# Pairing a minibinder with a strand of LexA

The exposed edge of a β-strand offers backbone hydrogen bonds, but water can satisfy those too. A binder has to replace that water while accommodating the greasy and charged side chains nearby. That is the problem posed by this site on the LexA repressor from Actinomycetota.

Target sequence: MAKKEGLTEKQSAFLKEIYRFISEKKYPPSIRELASISGFSSPRGASDHLNMLARKGYVQRNPSPRSLRLTEKAFWYLKVPNPFSDDNVMYLPLLGRIAAGKPVFAEENISEYVPVSKHIMGRAEGQFILKVRGDSMSGDHIVDGDMLIVKIQDTAENGDIIAALLNDEAVVKRFYRRSDGTVELISSNPLYEPIVVKDAIKIQGKVIAIYRSIY

Starting 90-residue binder: MSEEKKDTKRRVFEIELKNGGAKLAVDVIKNKEGRYQKPLSLYNSKGELLAQLRKLPSKDLSDEELEKQIAEFKEKALLLKEDFDKKASQ

Predicted starting complex, target first:
């Protein structure tokens, strides 16, 4: 059984209390208010707890009073809506890169959040965006600059377009497993040779949609 | 339009938005491998494409399954029109 990544039971409860305050009051709590709500004997105890959540990417703050903000990672973790977002719009994290050994939603990986319609995409839970570089998937009409919406999963079926780490580099290719168990990563561009995977591959997710913005 | 690739494309839904004739459209594309895609496109009043979202199918669809999904997608697109129209009035 996989644990919910990133938080202990106490940290999760603390994050829930922050969410409840913001949802009811429509402004973030001060450190003193948060200490009171969560039972800390001093603001320092609450601040130390917040620093831990910040390191894990669930909150952001600066020295200014009431600067505390929940990240989109926090809303995804708690399975709750962002109380300040449009009801019908969700935000997906756009990742600058994917690195081995780090959670997909580590703050250093997120360059921005992209709004998408909930009506069209449904629940945003477990999805992220990668920007396409290059033309190796042009046969699937995926071009440089496109945004790929990726559903997080660690498995793939033949024919899926996946995002994966191969030798610590992110690749987007079509997945194929032969009957002998050999995995091939196939470009939809004949100028690129298939990659026969000789080492372990780490599948990050399946591409489920392509978003293209033209200005 | 890539007629040489033998993709086929038909417009199955088009709806005008309140804000100056912008349009939201759904097409069905059958590629040369026989797989369906359903791009949702936003056009300005001059007919220029502003944005497109293309959901990839989870599996190959029969023509019957496709028509059912088109009907459902039309309903979702109408909800999206309501969202656009609300923002235009803000």

In the starting model, the binder's fourth strand runs alongside target residues 208 to 214, and a binder helix lies against the target's His119 and Ile120. All structures and binding changes here are computed, not measured. Each step makes one swap in the template, meaning the best design so far.

## 1. Asp7Gln

Q: Is predicted binding to the target enhanced by Asp7Gln?

A: No, it is greatly diminished. Asp7, in a binder loop, hydrogen-bonds to the target's His141. Glutamine is longer and uncharged, and with it no reliable complex emerges. Losing the charge may matter, but there are no new contacts to confirm that.

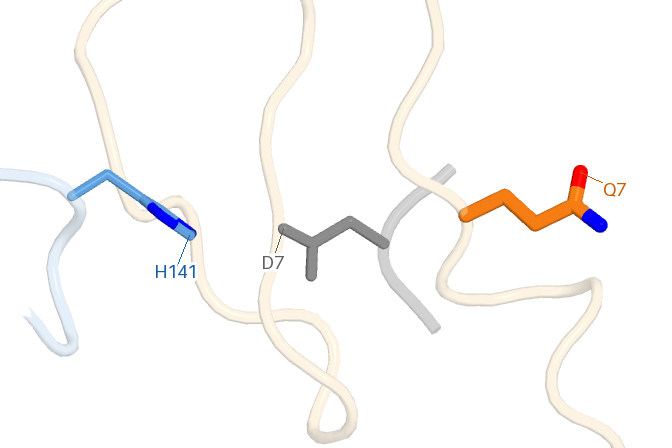
Asp7Gln overlaid on the template's pose near His141, with the old side chain gray, the new one orange and target residues blue. Each close-up shows one of several predicted models, with close polar atoms joined by dashes; the text counts only contacts that most of the models share.

## 2. Asp7Glu

Q: Does modelled binding get worse or better with Asp7Glu?

A: Much worse, most likely. Glutamate keeps the charge that faces the target's His141 and adds a methylene, yet the binder again has no dependable placement. Charge alone is evidently not enough in this template.

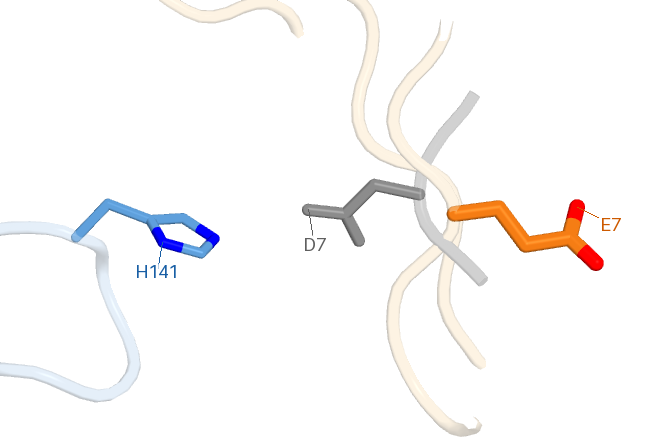
Asp7Glu overlaid on the template's pose beside target His141.

## 3. Ala51Ser

Q: Can Ala51Ser be regarded as beneficial for engaging the target?

A: Yes, it is predicted to be beneficial. Ala51, on the binder's pairing strand, rests against the target's Tyr211, and serine does the same. It stays small while adding a hydroxyl, but no new hydrogen bond to the target appears, so the contacts leave the gain unexplained. Ser51 joins the template.

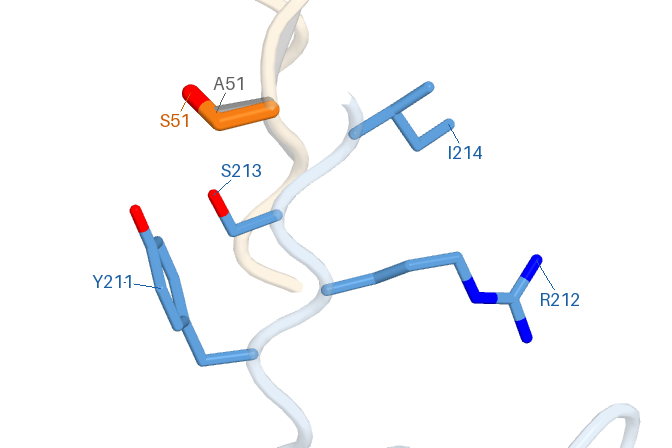
Ala51Ser with target Tyr211, Arg212, Ser213 and Ile214.

## 4. Arg35Phe

Q: Does Arg35Phe make this a weaker binder?

A: Yes, a far weaker one by prediction. Arg35, on the binder's third strand, sits near the target's Arg174, positive charge beside positive charge. Phenylalanine removes that apparent repulsion, but the model can no longer place the binder with confidence.

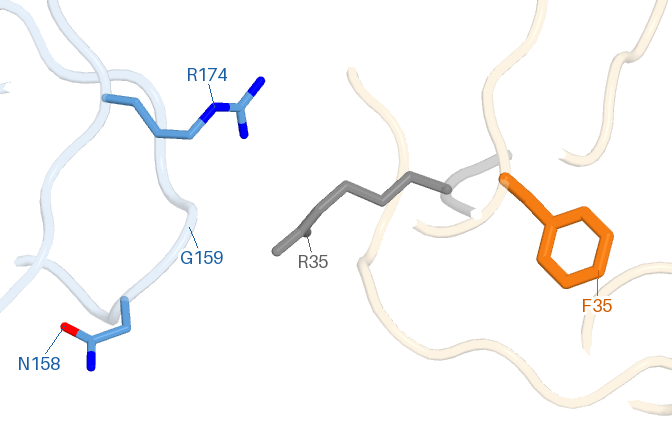
Arg35Phe overlaid on the template's pose near target Asn158, Gly159 and Arg174.

## 5. Arg35Thr

Q: Is computed binding enhanced by Arg35Thr?

A: No, it is sharply diminished. The short, polar threonine ends the pairing of like charges with the target's Arg174 but makes no lasting contact in return. Since both replacements lose, arginine's long, flexible side chain may contribute something that outweighs the repulsion.

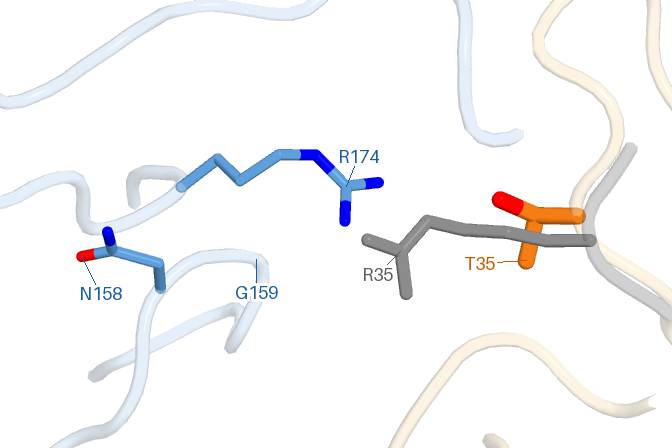
Arg35Thr with target Asn158, Gly159 and Arg174.

## 6. Asp7Glu

Q: With Ser51 in place, does predicted binding get worse or better with Asp7Glu?

A: Most likely neither. Glutamate keeps the hydrogen bond to the target's His141, though not aspartate's packing against it, and the binder's Arg54 slips off target Ile210. The swap that was so costly in step 2 is tolerated here, so its effect seems to depend on the rest of the design. The template keeps Asp7.

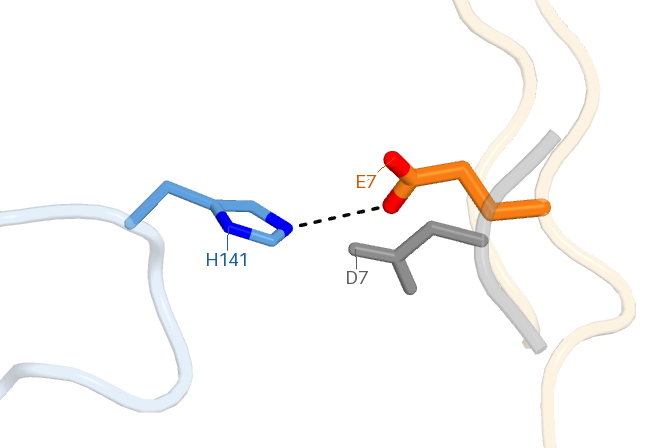
Asp7Glu beside target His141.

## 7. Pro39Ile

Q: Can Pro39Ile be regarded as beneficial?

A: Yes, the model finds it beneficial. Neither residue at this position on the binder's third strand makes steady contact with the target, and the binder's Arg54 even loses its packing against target Ile210. The gain may come from within the fold: proline lacks a backbone NH and suits strands poorly, whereas β-branched isoleucine favors them. Ile39 is carried forward.

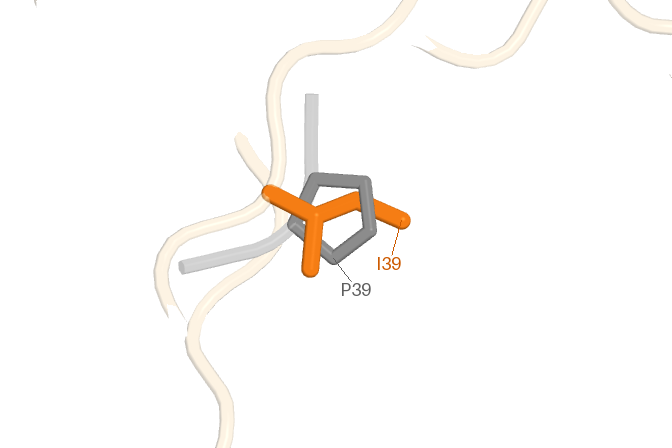
Pro39Ile, with no target residue near enough to draw.

## 8. Leu50Gln

Q: Might Leu50Gln weaken the hold on the target?

A: Not weaker, just about equivalent in the prediction. Leu50, on the binder's pairing strand, forms a backbone hydrogen bond with the target's Ile214. Glutamine preserves it, as one might expect of a bond that involves no side chain. Leu50 stays.

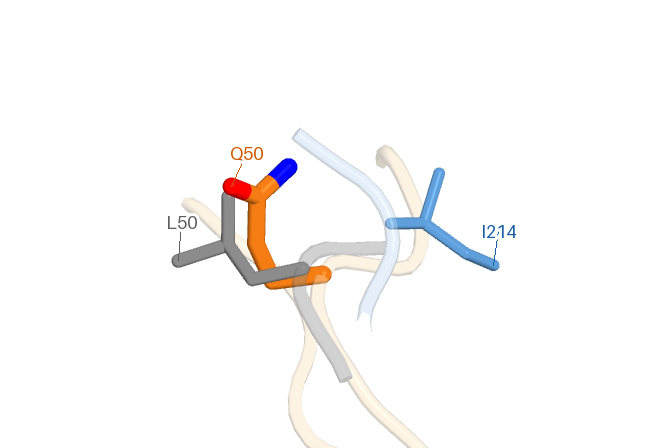
Leu50Gln beside target Ile214.

## 9. Leu49Glu

Q: Is modelled binding enhanced by Leu49Glu?

A: No, it is severely diminished. Leu49, in the binder loop just before the pairing strand, packs against the target's Ile214. With glutamate, no trustworthy pose is found. A carboxylate is costly to strip of water, and an isoleucine neighbor presumably offers nothing in compensation.

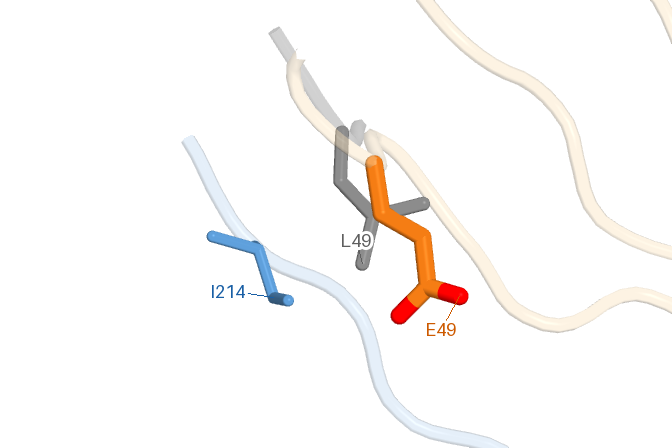
Leu49Glu overlaid on the template's pose beside target Ile214.

## 10. Gln52Ile

Q: Does binding get worse or better with Gln52Ile?

A: Far worse, the computation suggests. The binder's Gln52 pairs with the target's Arg212 through the backbone. Isoleucine could in principle do so too, yet the complex becomes uncertain. Perhaps a branched, greasy side chain suits the arginine's surroundings less well than a flexible amide.

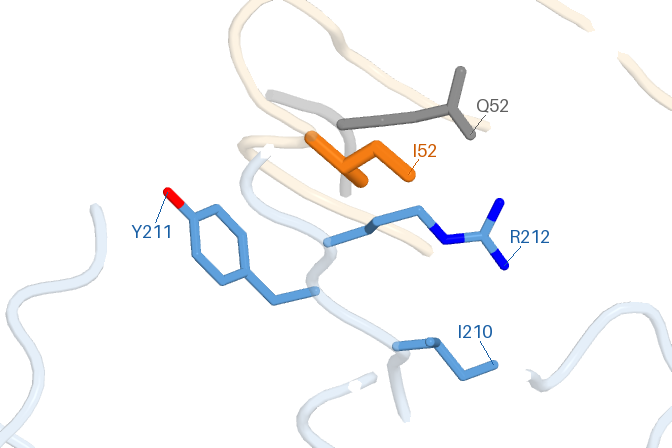
Gln52Ile overlaid on the template's pose near target Ile210, Tyr211 and Arg212.

## 11. Leu53Thr

Q: Can Leu53Thr be regarded as beneficial for engaging the target?

A: No, it is predicted to be highly detrimental. From the middle of the binder's pairing strand, Leu53 nestles against the target's Ile120, Met121 and Tyr211. Threonine reaches only Ile120. Being shorter and more polar, it probably leaves this hydrophobic patch underfilled.

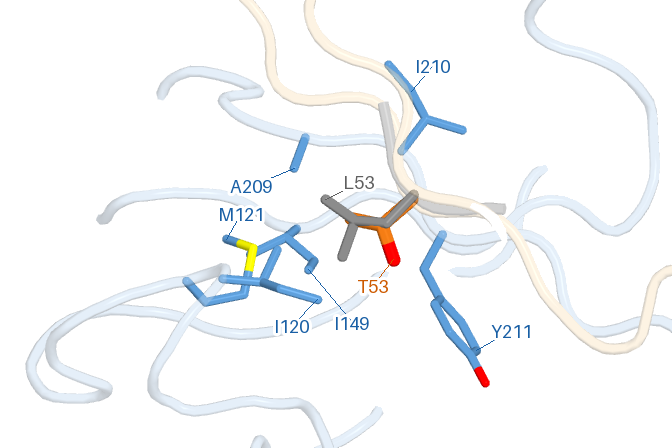
Leu53Thr among target Ile120, Met121, Ile149, Ala209, Ile210 and Tyr211.

## 12. Lys76Leu

Q: Does Lys76Leu make this a weaker binder?

A: Yes, much weaker in the model. Lys76, on the binder's helix, lies against the target's His119, whereas leucine meets Ser117 and Ile120. Elsewhere, the binder's Leu40 loses target Ile120, its Leu53 loses Met121, and its Arg35 moves away from Arg174. The new local packing seems to come at the price of a shifted interface.

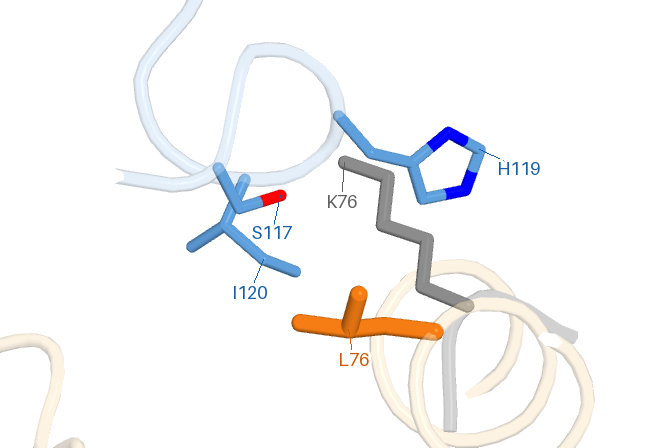
Lys76Leu near target Ser117, His119 and Ile120, with the old binder overlaid on the new pose.

## 13. Arg54His

Q: Is predicted binding enhanced by Arg54His?

A: Yes, enhanced. Arg54, on the binder's pairing strand, hydrogen-bonds to the backbone of the target's Asp140 and His141 and packs on His141, but it brings positive charge close to target Arg212. Histidine gives up those loop contacts, keeps the backbone bond to Ile210, packs against that residue and hydrogen-bonds to Arg212. A mostly neutral ring plausibly turns a repulsive neighbor into a partner.

Other binder residues adjust: Ile29 now packs on target His141, Asn31 bonds to Asp140 and Arg35 packs on Arg174, while Lys55 loses its bond to the backbone of Ile120. His54 enters the template.

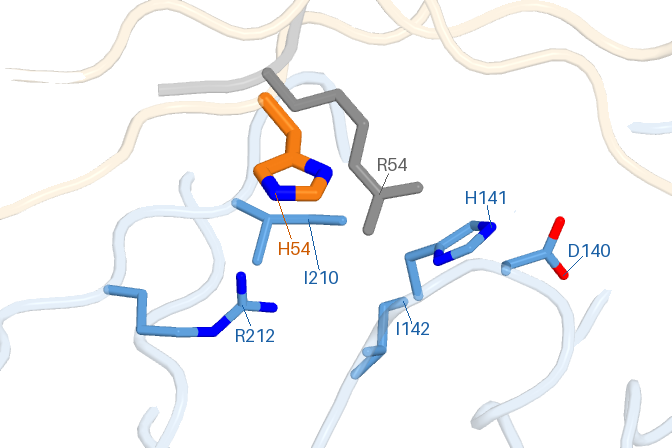
Arg54His with target Asp140, His141, Ile142, Ile210 and Arg212.

## 14. Leu50Gln

Q: With His54 present, does computed binding get worse or better with Leu50Gln?

A: Most likely neither. The binder's Leu50 now also touches the target's Tyr215. Glutamine forfeits that contact but retains the backbone bond to Ile214, which again appears to be what counts. The template is unchanged.

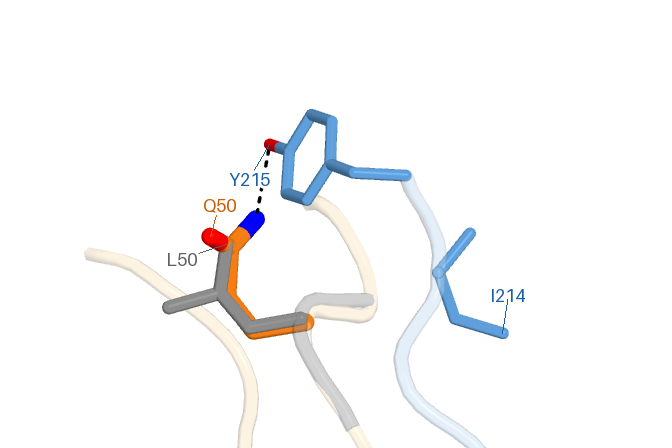
Leu50Gln with target Ile214 and Tyr215.

## 15. Leu49Glu

Q: Can Leu49Glu be regarded as beneficial in this template?

A: No, it is expected to be very detrimental. The binder's Leu49 still covers the target's Ile214, and glutamate once more leaves no credible pose. The same result in two templates suggests that this spot is a poor home for negative charge.

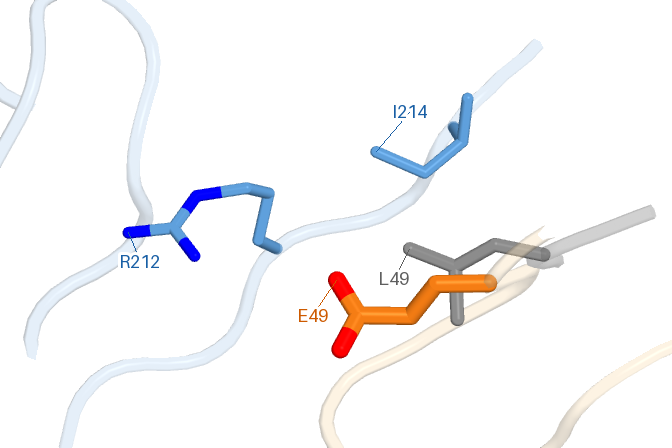
Leu49Glu overlaid on the template's pose near target Arg212 and Ile214.

## 16. His54Ile

Q: Might His54Ile weaken the hold on the target?

A: Yes, predicted binding is weaker. Isoleucine keeps both the backbone bond and the packing with the target's Ile210, but its side chain cannot hydrogen-bond to Arg212. The binder's Arg35 and Leu53 also lose their packing on target Arg174 and Tyr211, respectively. Histidine's value therefore seems to go beyond avoiding a positive charge, and it stays.

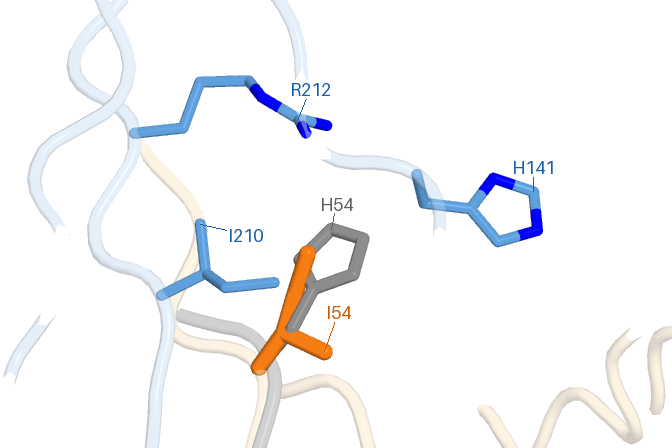
His54Ile with target His141, Ile210 and Arg212.

## 17. Leu78Lys

Q: Is modelled binding enhanced by Leu78Lys?

A: No, it is essentially unaltered. Position 78 lies on the binder's helix, and neither leucine nor lysine engages the target consistently, which probably explains why the added charge matters so little. The swap is not kept.

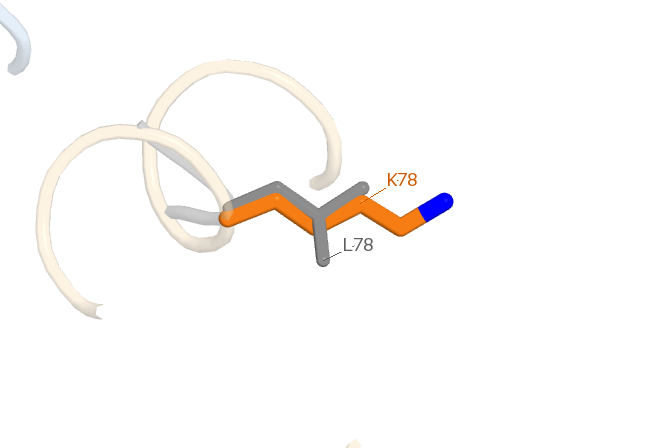
Leu78Lys, with no target residue within drawing range.

## What this target wants

The best design is the template from step 13, carrying Pro39Ile, Ala51Ser and Arg54His. Its interface is modelled with confidence, and its predicted binding is far better than at the start.

Final sequence: MSEEKKDTKRRVFEIELKNGGAKLAVDVIKNKEGRYQKILSLYNSKGELLSQLHKLPSKDLSDEELEKQIAEFKEKALLLKEDFDKKASQ

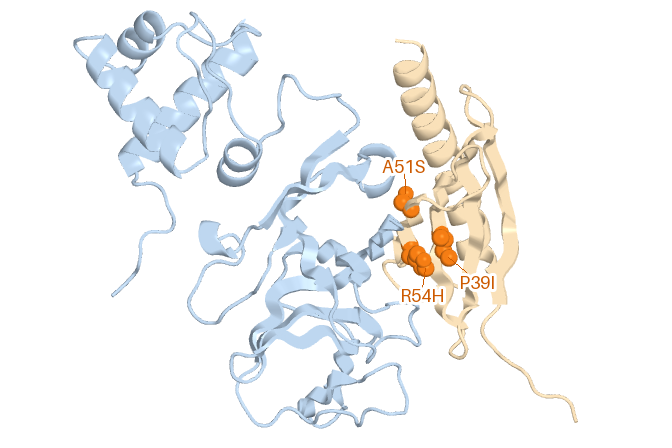
The whole final complex, with the target pale blue, the binder pale orange and the changed side chains as orange spheres.

The predictions favor a binder whose strand pairs through positions 50, 52, 54 and 56 with the backbone of the target's Ile214, Arg212, Ile210 and Ile208. Around that spine, they favor leucine-sized hydrophobic side chains at binder position 49, over target Ile214, and at 53, against Ile120, Met121 and Tyr211. Near target Arg212 they prefer polar, uncharged partners: the binder's Gln52 and His54 both hydrogen-bond to it in the final model.

Elsewhere on the binder, the models prefer serine to alanine at 51 and strand-friendly isoleucine to proline at 39. They also favor keeping Lys76 against target His119, Arg35 beside target Arg174 and, less firmly, Asp7. Positions 50 and 78 tolerate the polar swaps tried.

What the predictions discourage is an acid at binder position 49, a small polar residue at 53, isoleucine at 52 or 54, and leucine at 76. They also caution against removing every like-charge pair on sight, since replacing arginine with histidine helps at 54, while both replacements at 35 are costly.